Biochemist: Which surface of the Myxococcia sulfur carrier protein ThiS does this 90-residue minibinder cover?

The target is MAITLNGLPHSLARGTSVAQLLVELQTPDFGAAVELNCTVVRKKDHAATELVAGDVVEIVHFVGGG

The starting binder is SMLEDLARDLVKELGMKARFESKGGSVYAIVSDRISIELFKKDGNLVLHLRIGDKIFQNIVPLSSLATKAEQQEGVKRYARIITYILEQQ

Folding the sequences together gives this model.
């Protein structure tokens, strides 16, 4: 299935959660902030939030520091 | 410039005050000694760095997704929502 990720098309297996997407991108779940269809997905909801075709995802993630 | 406009609009949408500085192709919005936002272009992309203390958070989007003023305004709102969330978690 196809989503938009940070302004670019991205293909995922059906049933992929936000948490699983972050693993696929090698982005630490702790260090990421995710917006799905203009709504922030809180960290506690990443595993329970399933993506569908046509979803728009924006990710801001930790890249440095302590 | 587009980067300066984005930085000013973003700080305004966040409800914050900042000093702005343009250097080396980057625009900086310096909110405090602890919090700053840097915007720059690289390889056809807009790059955003949010610094909070010793932590840096990054977003990268294609400049083509910000080609119109309407797209830029939507981008500012997206950044404001996600940055507000990040700041609340600190």
């Amino acid at each position: 299935m196809a989503i938009t990720l940070n302004g670019l098309p991205h293909s995922l297996a059906r049933g992929t959660s936000v948490a699983q997407l972050l693993v696929e991108l090698q982005t630490p779940d702790f260090g990421a902030a995710v917006e799905l269809n203009c709504t922030v997905v809180r960290k506690k909801d990443h595993a329970a939030t399933e993506l569908v075709a046509g979803d728009v995802v924006e990710i801001v993630h930790f890249v440095g520091g302590g | 410039s587009m980067l300066e406009d984005l930085a000013r609009d973003l700080v305004k949408e966040l409800g914050m005050k900042a000093r702005f500085e343009s250097k080396g192709g980057s625009v900086y919005a310096i909110v405090s000694d602890r919090i700053s936002i840097e915007l720059f272009k690289k390889d056809g992309n807009l790059v955003l760095h949010l610094r909070i203390g010793d932590k840096i958070f990054q977003n990268i989007v294609p400049l083509s997704s910000l080609a119109t003023k309407a797209e830029q305004q939507e981008g500012v709102k997206r950044y404001a929502r996600i940055i507000t969330y990040i700041l609340e978690q600190q």

Structural biologist: It covers the target's last strand and the adjoining face. Binder strand 5 pairs with the backbone of target H61, V63 and G64, while binder helix 2 lies across the target's nonpolar A33 and V60 and acidic E35 and E58. All the structures and binding effects we discuss are computed, not measured.

Biochemist: What does N59Y/Y85D do to the binder?

Structural biologist: Predicted binding is essentially unchanged, so the start remains the running best. Binder Y59 trades a hydrogen bond to the target's I59 backbone for one to its E58. Binder D85 loses the tyrosine's bond to target K43 and puts negative charge near target E35. A gain and a loss may cancel.

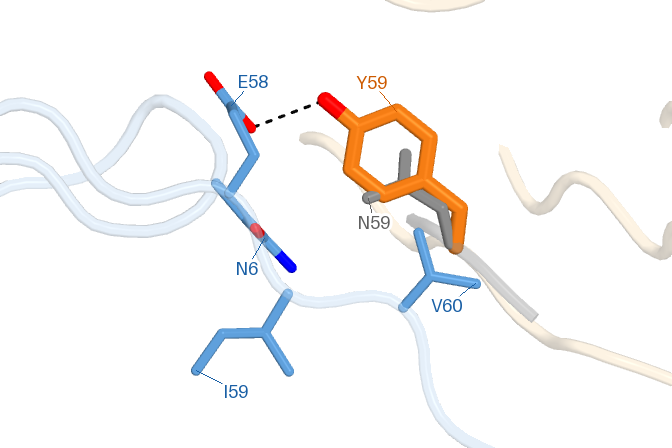
N59Y near target N6, E58, I59 and V60, with the old side chain gray, the new one orange and target residues blue. In every panel, a dashed line is a polar contact in that particular model; the text counts only contacts that most of the models share.

Biochemist: And Q58Y/P62V/Y85R?

Structural biologist: Predicted binding is sharply reduced. Binder Q58 normally pairs with target H61, P62 rests against target G7 and L8, and Y85 covers target A33, V40 and R42. The variant cannot be placed reliably, so its new contacts are unknown.

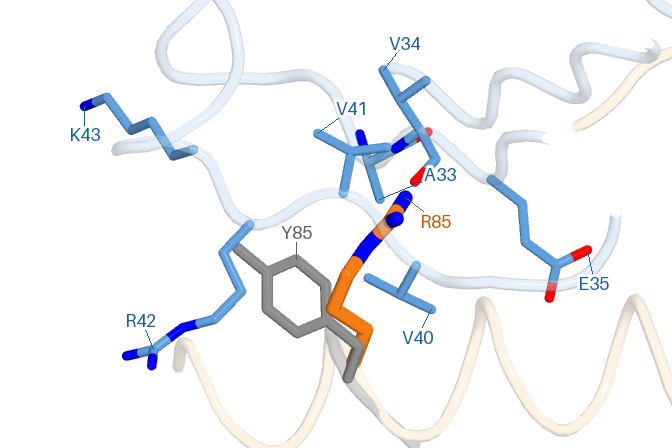
Y85R laid onto the earlier pose, near target A33, V40, R42 and K43.

Biochemist: How about I56L/N59M/R78Y?

Structural biologist: These greatly reduce predicted binding, leaving no dependable arrangement. Methionine cannot donate asparagine's hydrogen bond to target I59, and tyrosine cannot keep arginine's salt bridge to target E58. Either loss might matter.

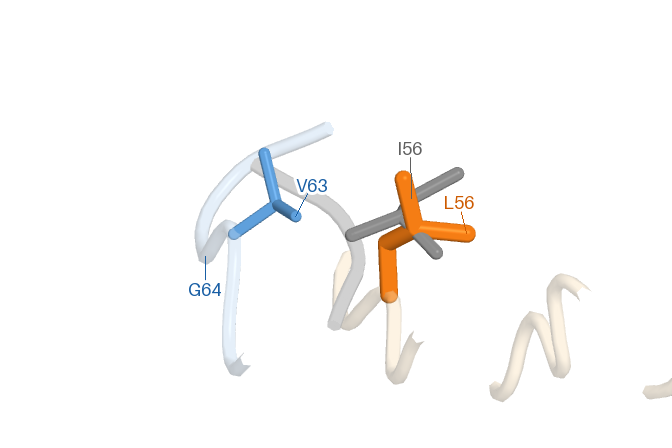
I56L beside target V63 and G64.

Biochemist: What happens with Q58L/I60A/R78E?

Structural biologist: Predicted binding is much reduced, and the placement is uncertain. Binder I60 only grazes the target, but R78 lies against target E35 and E58, where glutamate would plausibly be repelled. The strand edits may contribute too.

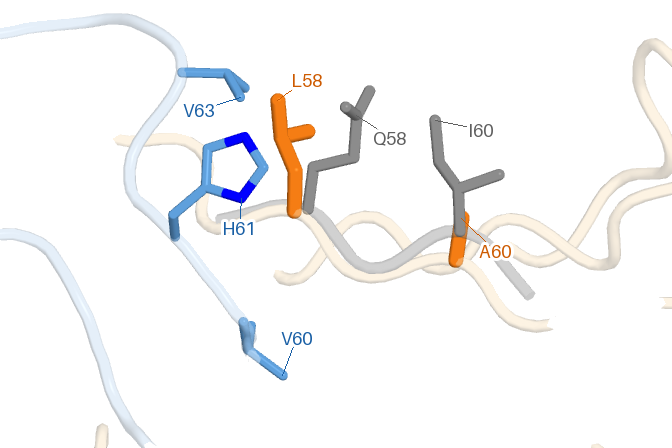
Q58L/I60A laid onto the earlier pose, near target V60, H61 and V63.

Biochemist: What about K55M/N59F?

Structural biologist: Predicted binding is reduced. Binder K55 leans on target F62, and N59 hydrogen-bonds to the target backbone. Phenylalanine cannot make that side-chain bond, though without a trustworthy model of the complex the cause stays open.

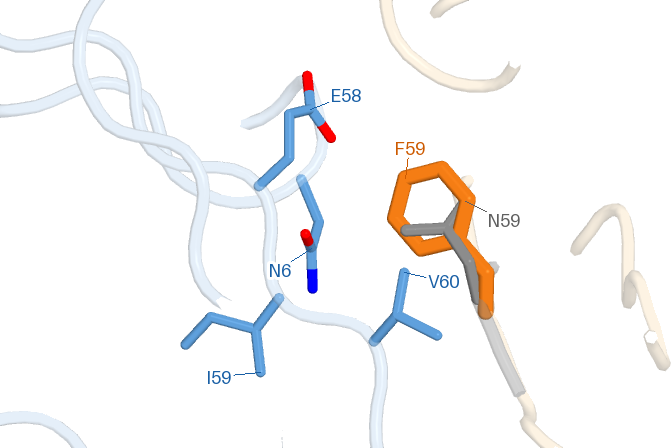
N59F near target N6, E58, I59 and V60.

Biochemist: And F57R/I60P, both in strand 5?

Structural biologist: There is a large reduction in predicted binding, with no settled placement. Arginine replaces a ring lying against target H61 and F62, while proline, lacking a backbone NH, may distort the pairing strand.

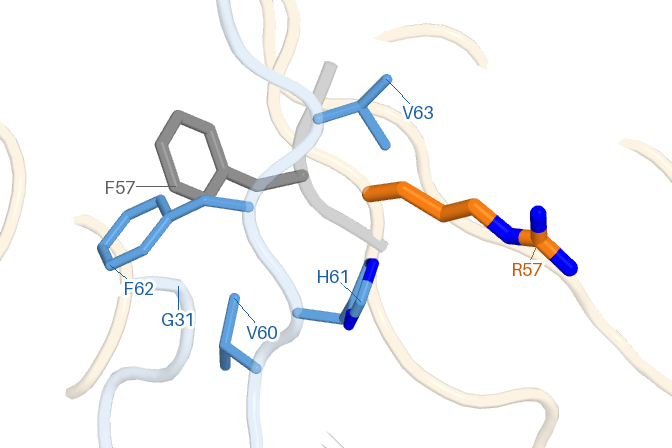
F57R beside target V60, H61, F62 and V63.

Biochemist: What does D54N/I56L/G75Q do?

Structural biologist: Predicted binding is greatly improved, and this becomes the running best. In the binder's loop, N54 settles against target G66, which aspartate only brushed. Binder L56 keeps the backbone bonds to target V63 and G64. On helix 2, Q75 hydrogen-bonds to target E58, where glycine had no lasting contact. The added contacts plausibly help, but no edit can be credited alone.

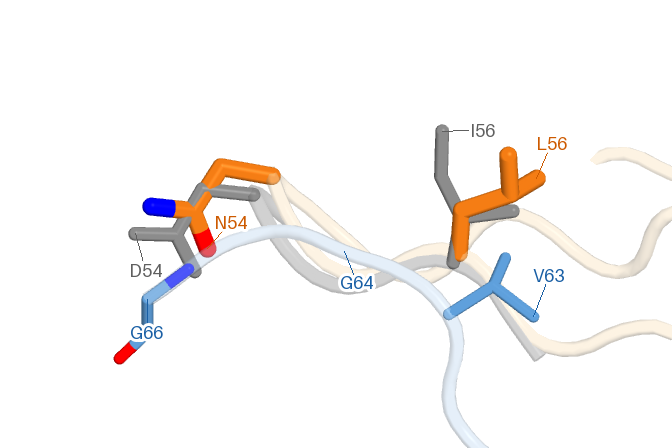
D54N/I56L beside target V63, G64 and G66.

Biochemist: From there, what about L56F/R78I/R81H?

Structural biologist: Predicted binding is strongly reduced, and the docking is unresolved. The binder loses two arginines facing the target's acidic patch, including R81, which forms a salt bridge with target E35 and bonds to the target's C38 backbone. Lost charge pairing is one likely cause.

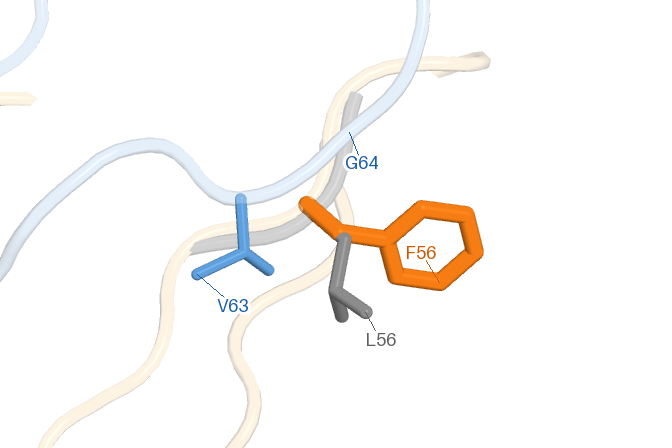
L56F laid onto the earlier pose, beside target V63 and G64.

Biochemist: How does Q73R/Q75R fare?

Structural biologist: It reduces predicted binding. Binder position 73 makes no persistent contact either way, while R75 replaces the hydrogen bond to target E58 with a salt bridge. That looks favorable, so the contacts don't explain the result.

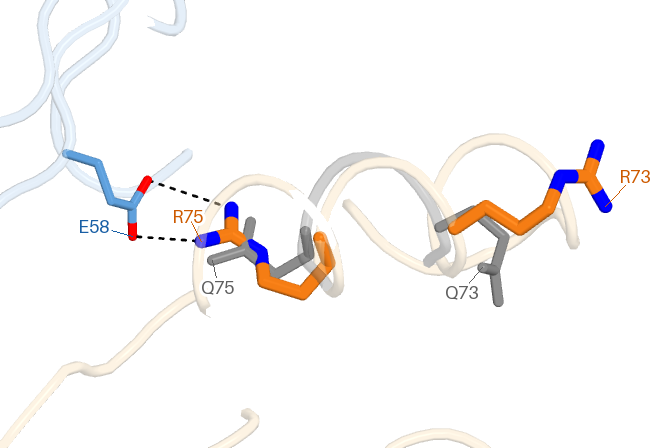
Q73R/Q75R with target E58.

Biochemist: And D5R/L56I/Q75Y?

Structural biologist: Predicted binding is greatly reduced. Binder position 5 stays out of contact and I56 keeps the strand pairing, but Y75 and N59 both lack the earlier bonds to target E58. Binder Y79 engages it instead, and I82 loses touch with target A33 and V34, suggesting that helix 2 sits differently.

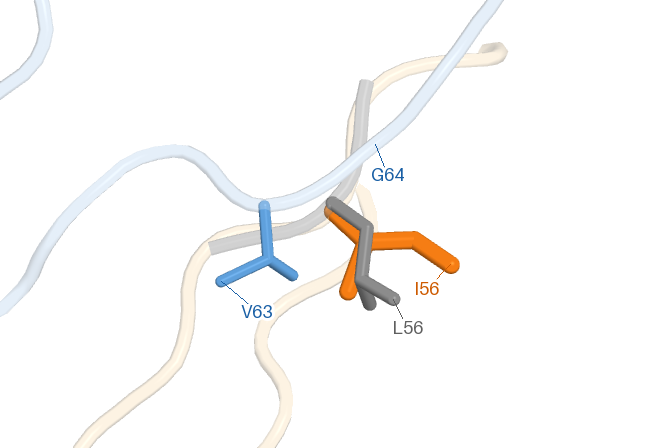
L56I beside target V63 and G64.

Biochemist: What comes of F57V/P62V/R78H?

Structural biologist: A large reduction in predicted binding, without a reliable structure. The valines replace binder rings touching target F62 and L8, and histidine is shorter than arginine and mostly neutral, probably a poorer partner for target E35 and E58.

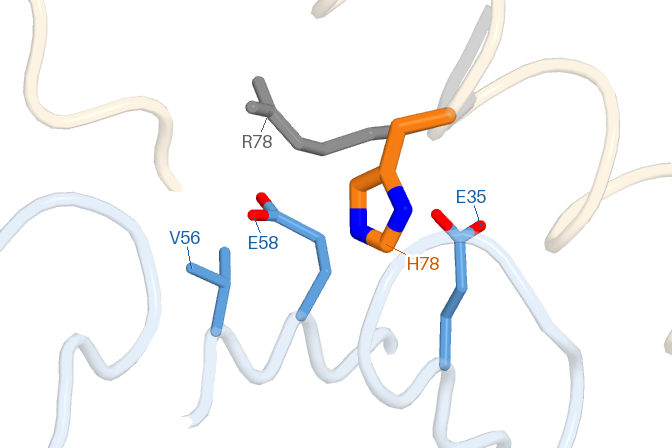
R78H laid onto the earlier pose, near target E35, V56 and E58.

Biochemist: What about F57S/I60S?

Structural biologist: Predicted binding is about unchanged, and the running best stays. Binder S57 only skims target H61 and F62, position 60 remains marginal, and N54 loses its contact with target G66. Apparently neither large side chain is essential, perhaps because backbone bonds hold this strand.

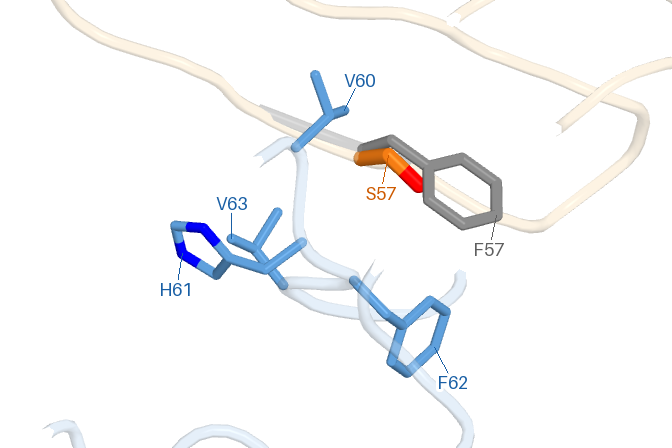
F57S near target V60, H61, F62 and V63.

Biochemist: And F57W/Y85F/I86R?

Structural biologist: Here predicted binding is heavily reduced, and the new contacts are uncertain. The binder gains bulk beside target F62, loses the hydroxyl that can bond to the target's K43 backbone, and brings a charge to nonpolar target A33 and V60. Burying that charge could be costly.

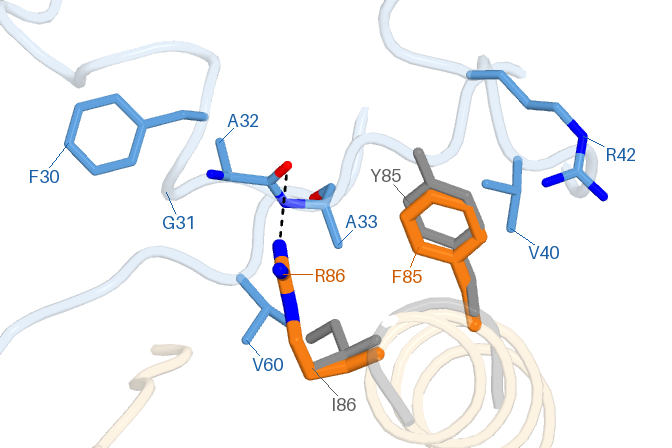
Y85F/I86R near target A33, V40, R42 and V60.

Biochemist: What does R78Y/R81Y/Y85E give?

Structural biologist: Much reduced predicted binding, with no clear docking. Helix 2 loses two positive charges and gains a negative one, which probably suits target E35 and E58 poorly.

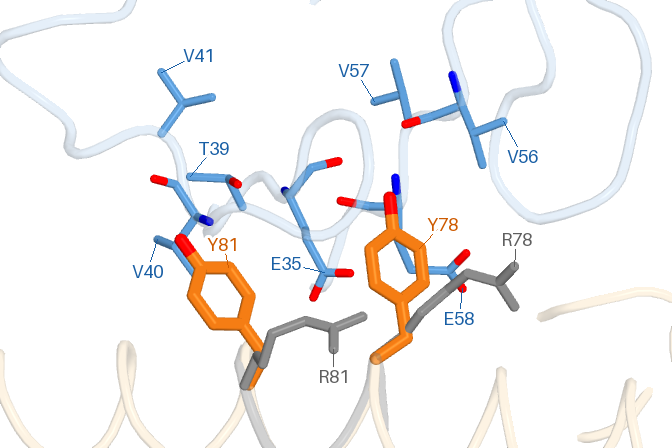
R78Y/R81Y laid onto the earlier pose, near target E35, V40 and E58.

Biochemist: How about I82W/Y85W?

Structural biologist: The pair sharply reduces predicted binding. Binder I82 fits against target A33, V34, I59 and V60, with Y85 alongside. Two tryptophans may crowd that face, though the complex is too uncertain to show it.

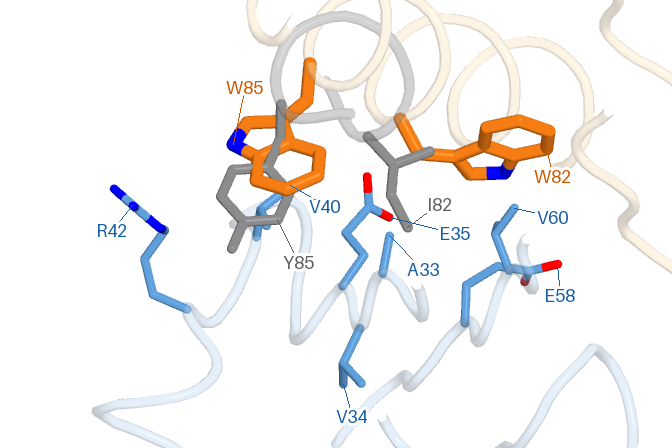
I82W/Y85W near target A33, V34, V40 and V60.

Biochemist: And E4K/I82T?

Structural biologist: Predicted binding is improved, making this the running best. Binder T82 still touches target A33 and V60 but no longer V34 or I59. Binder R81 lies less closely against target E35, keeping its salt bridge. Fewer contacts don't explain a gain. K4, on binder helix 1, has no regular partner, yet its charge might complement the acidic target from a distance.

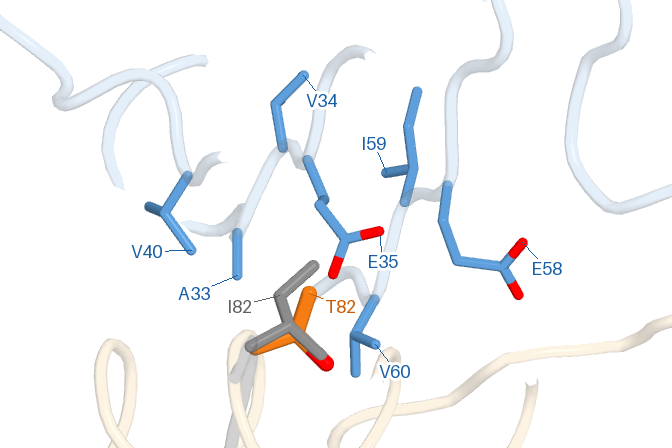
I82T near target A33, V34, I59 and V60.

Biochemist: What happens with L56A/R81M/T82I?

Structural biologist: Predicted binding is greatly reduced, and no placement is convincing. Alanine offers target V63 less surface, and methionine cannot reproduce arginine's bonds to target E35 and C38. Binder I82 docks in earlier designs, so that reversal alone seems an unlikely explanation.

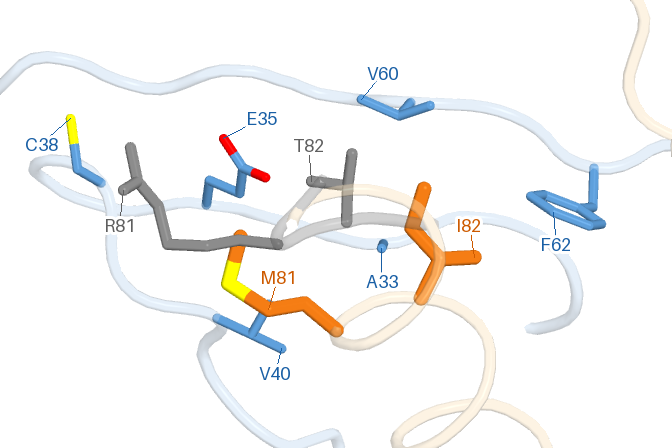
R81M/T82I near target A33, E35, C38 and V60.

Biochemist: What about N59K/T82G?

Structural biologist: This variant has strongly reduced predicted binding. Binder K59 gains a salt bridge to target E58 but gives up asparagine's hydrogen bonds to target N6 and I59, while binder Q75 loses its bond to E58. Glycine hardly reaches target A33 and V60 and may loosen the helix. Either edit could be responsible.

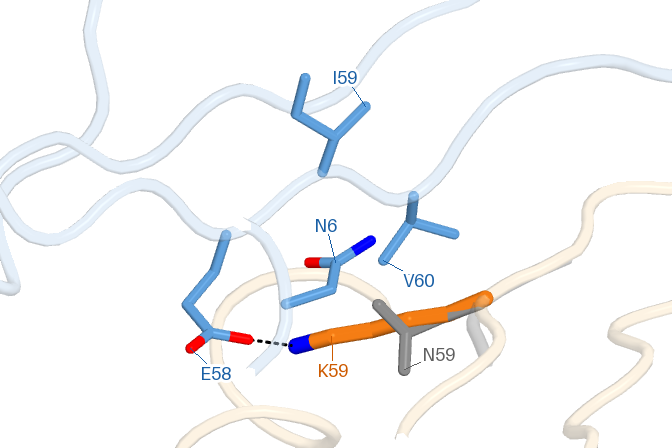
N59K near target N6, E58, I59 and V60.

Biochemist: And N54S/K55L/Q58N?

Structural biologist: Predicted binding is sharply reduced. Binder S54 loses the hydrogen bond to the target's G66 backbone, but L55 still touches target F62 and adds G65, and N58 keeps the pairing with target H61. Such modest changes don't readily explain so large a drop.

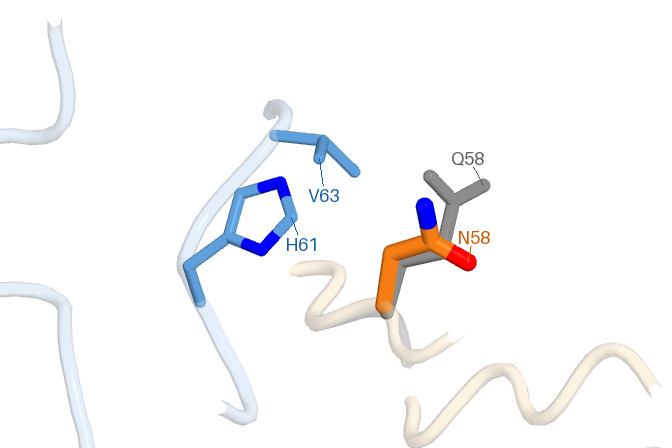
Q58N beside target H61 and V63.

Biochemist: Which design is best overall?

Structural biologist: The one carrying E4K/D54N/I56L/G75Q/I82T. Its predicted binding is greatly improved over the start, and its interface is modelled with confidence.

Its sequence is SMLKDLARDLVKELGMKARFESKGGSVYAIVSDRISIELFKKDGNLVLHLRIGNKLFQNIVPLSSLATKAEQQEQVKRYARTITYILEQQ

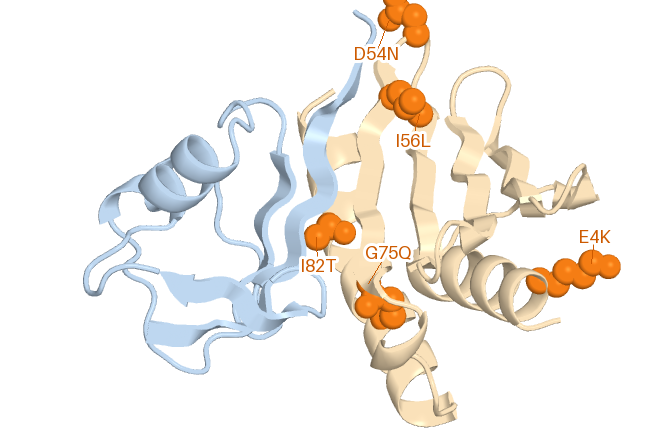
The final complex, with the target pale blue, the binder pale orange and side chains that differ from the start as orange spheres.

Biochemist: So what does this target want from a binder?

Structural biologist: The predictions favor a strand paired with target H61, V63 and G64 through binder L56 and Q58. Around it they favor neutral amides: N54 for target G66, N59 for target N6, E58 and I59, and Q75 for target E58. On the binder's helix, they favor arginines at 78 and 81 facing the acidic patch, compact T82 and nonpolar I86 over target A33 and V60, and Y85 against target V40 and R42. Binder positions 57 and 60 tolerate serine.

They disfavor variants that remove those arginines, put proline in the strand, charge position 86, or place glycine or tryptophan at 82. An extra salt bridge to target E58 is no guarantee of a gain. Since every variant combines edits, each of these single-position preferences remains an inference.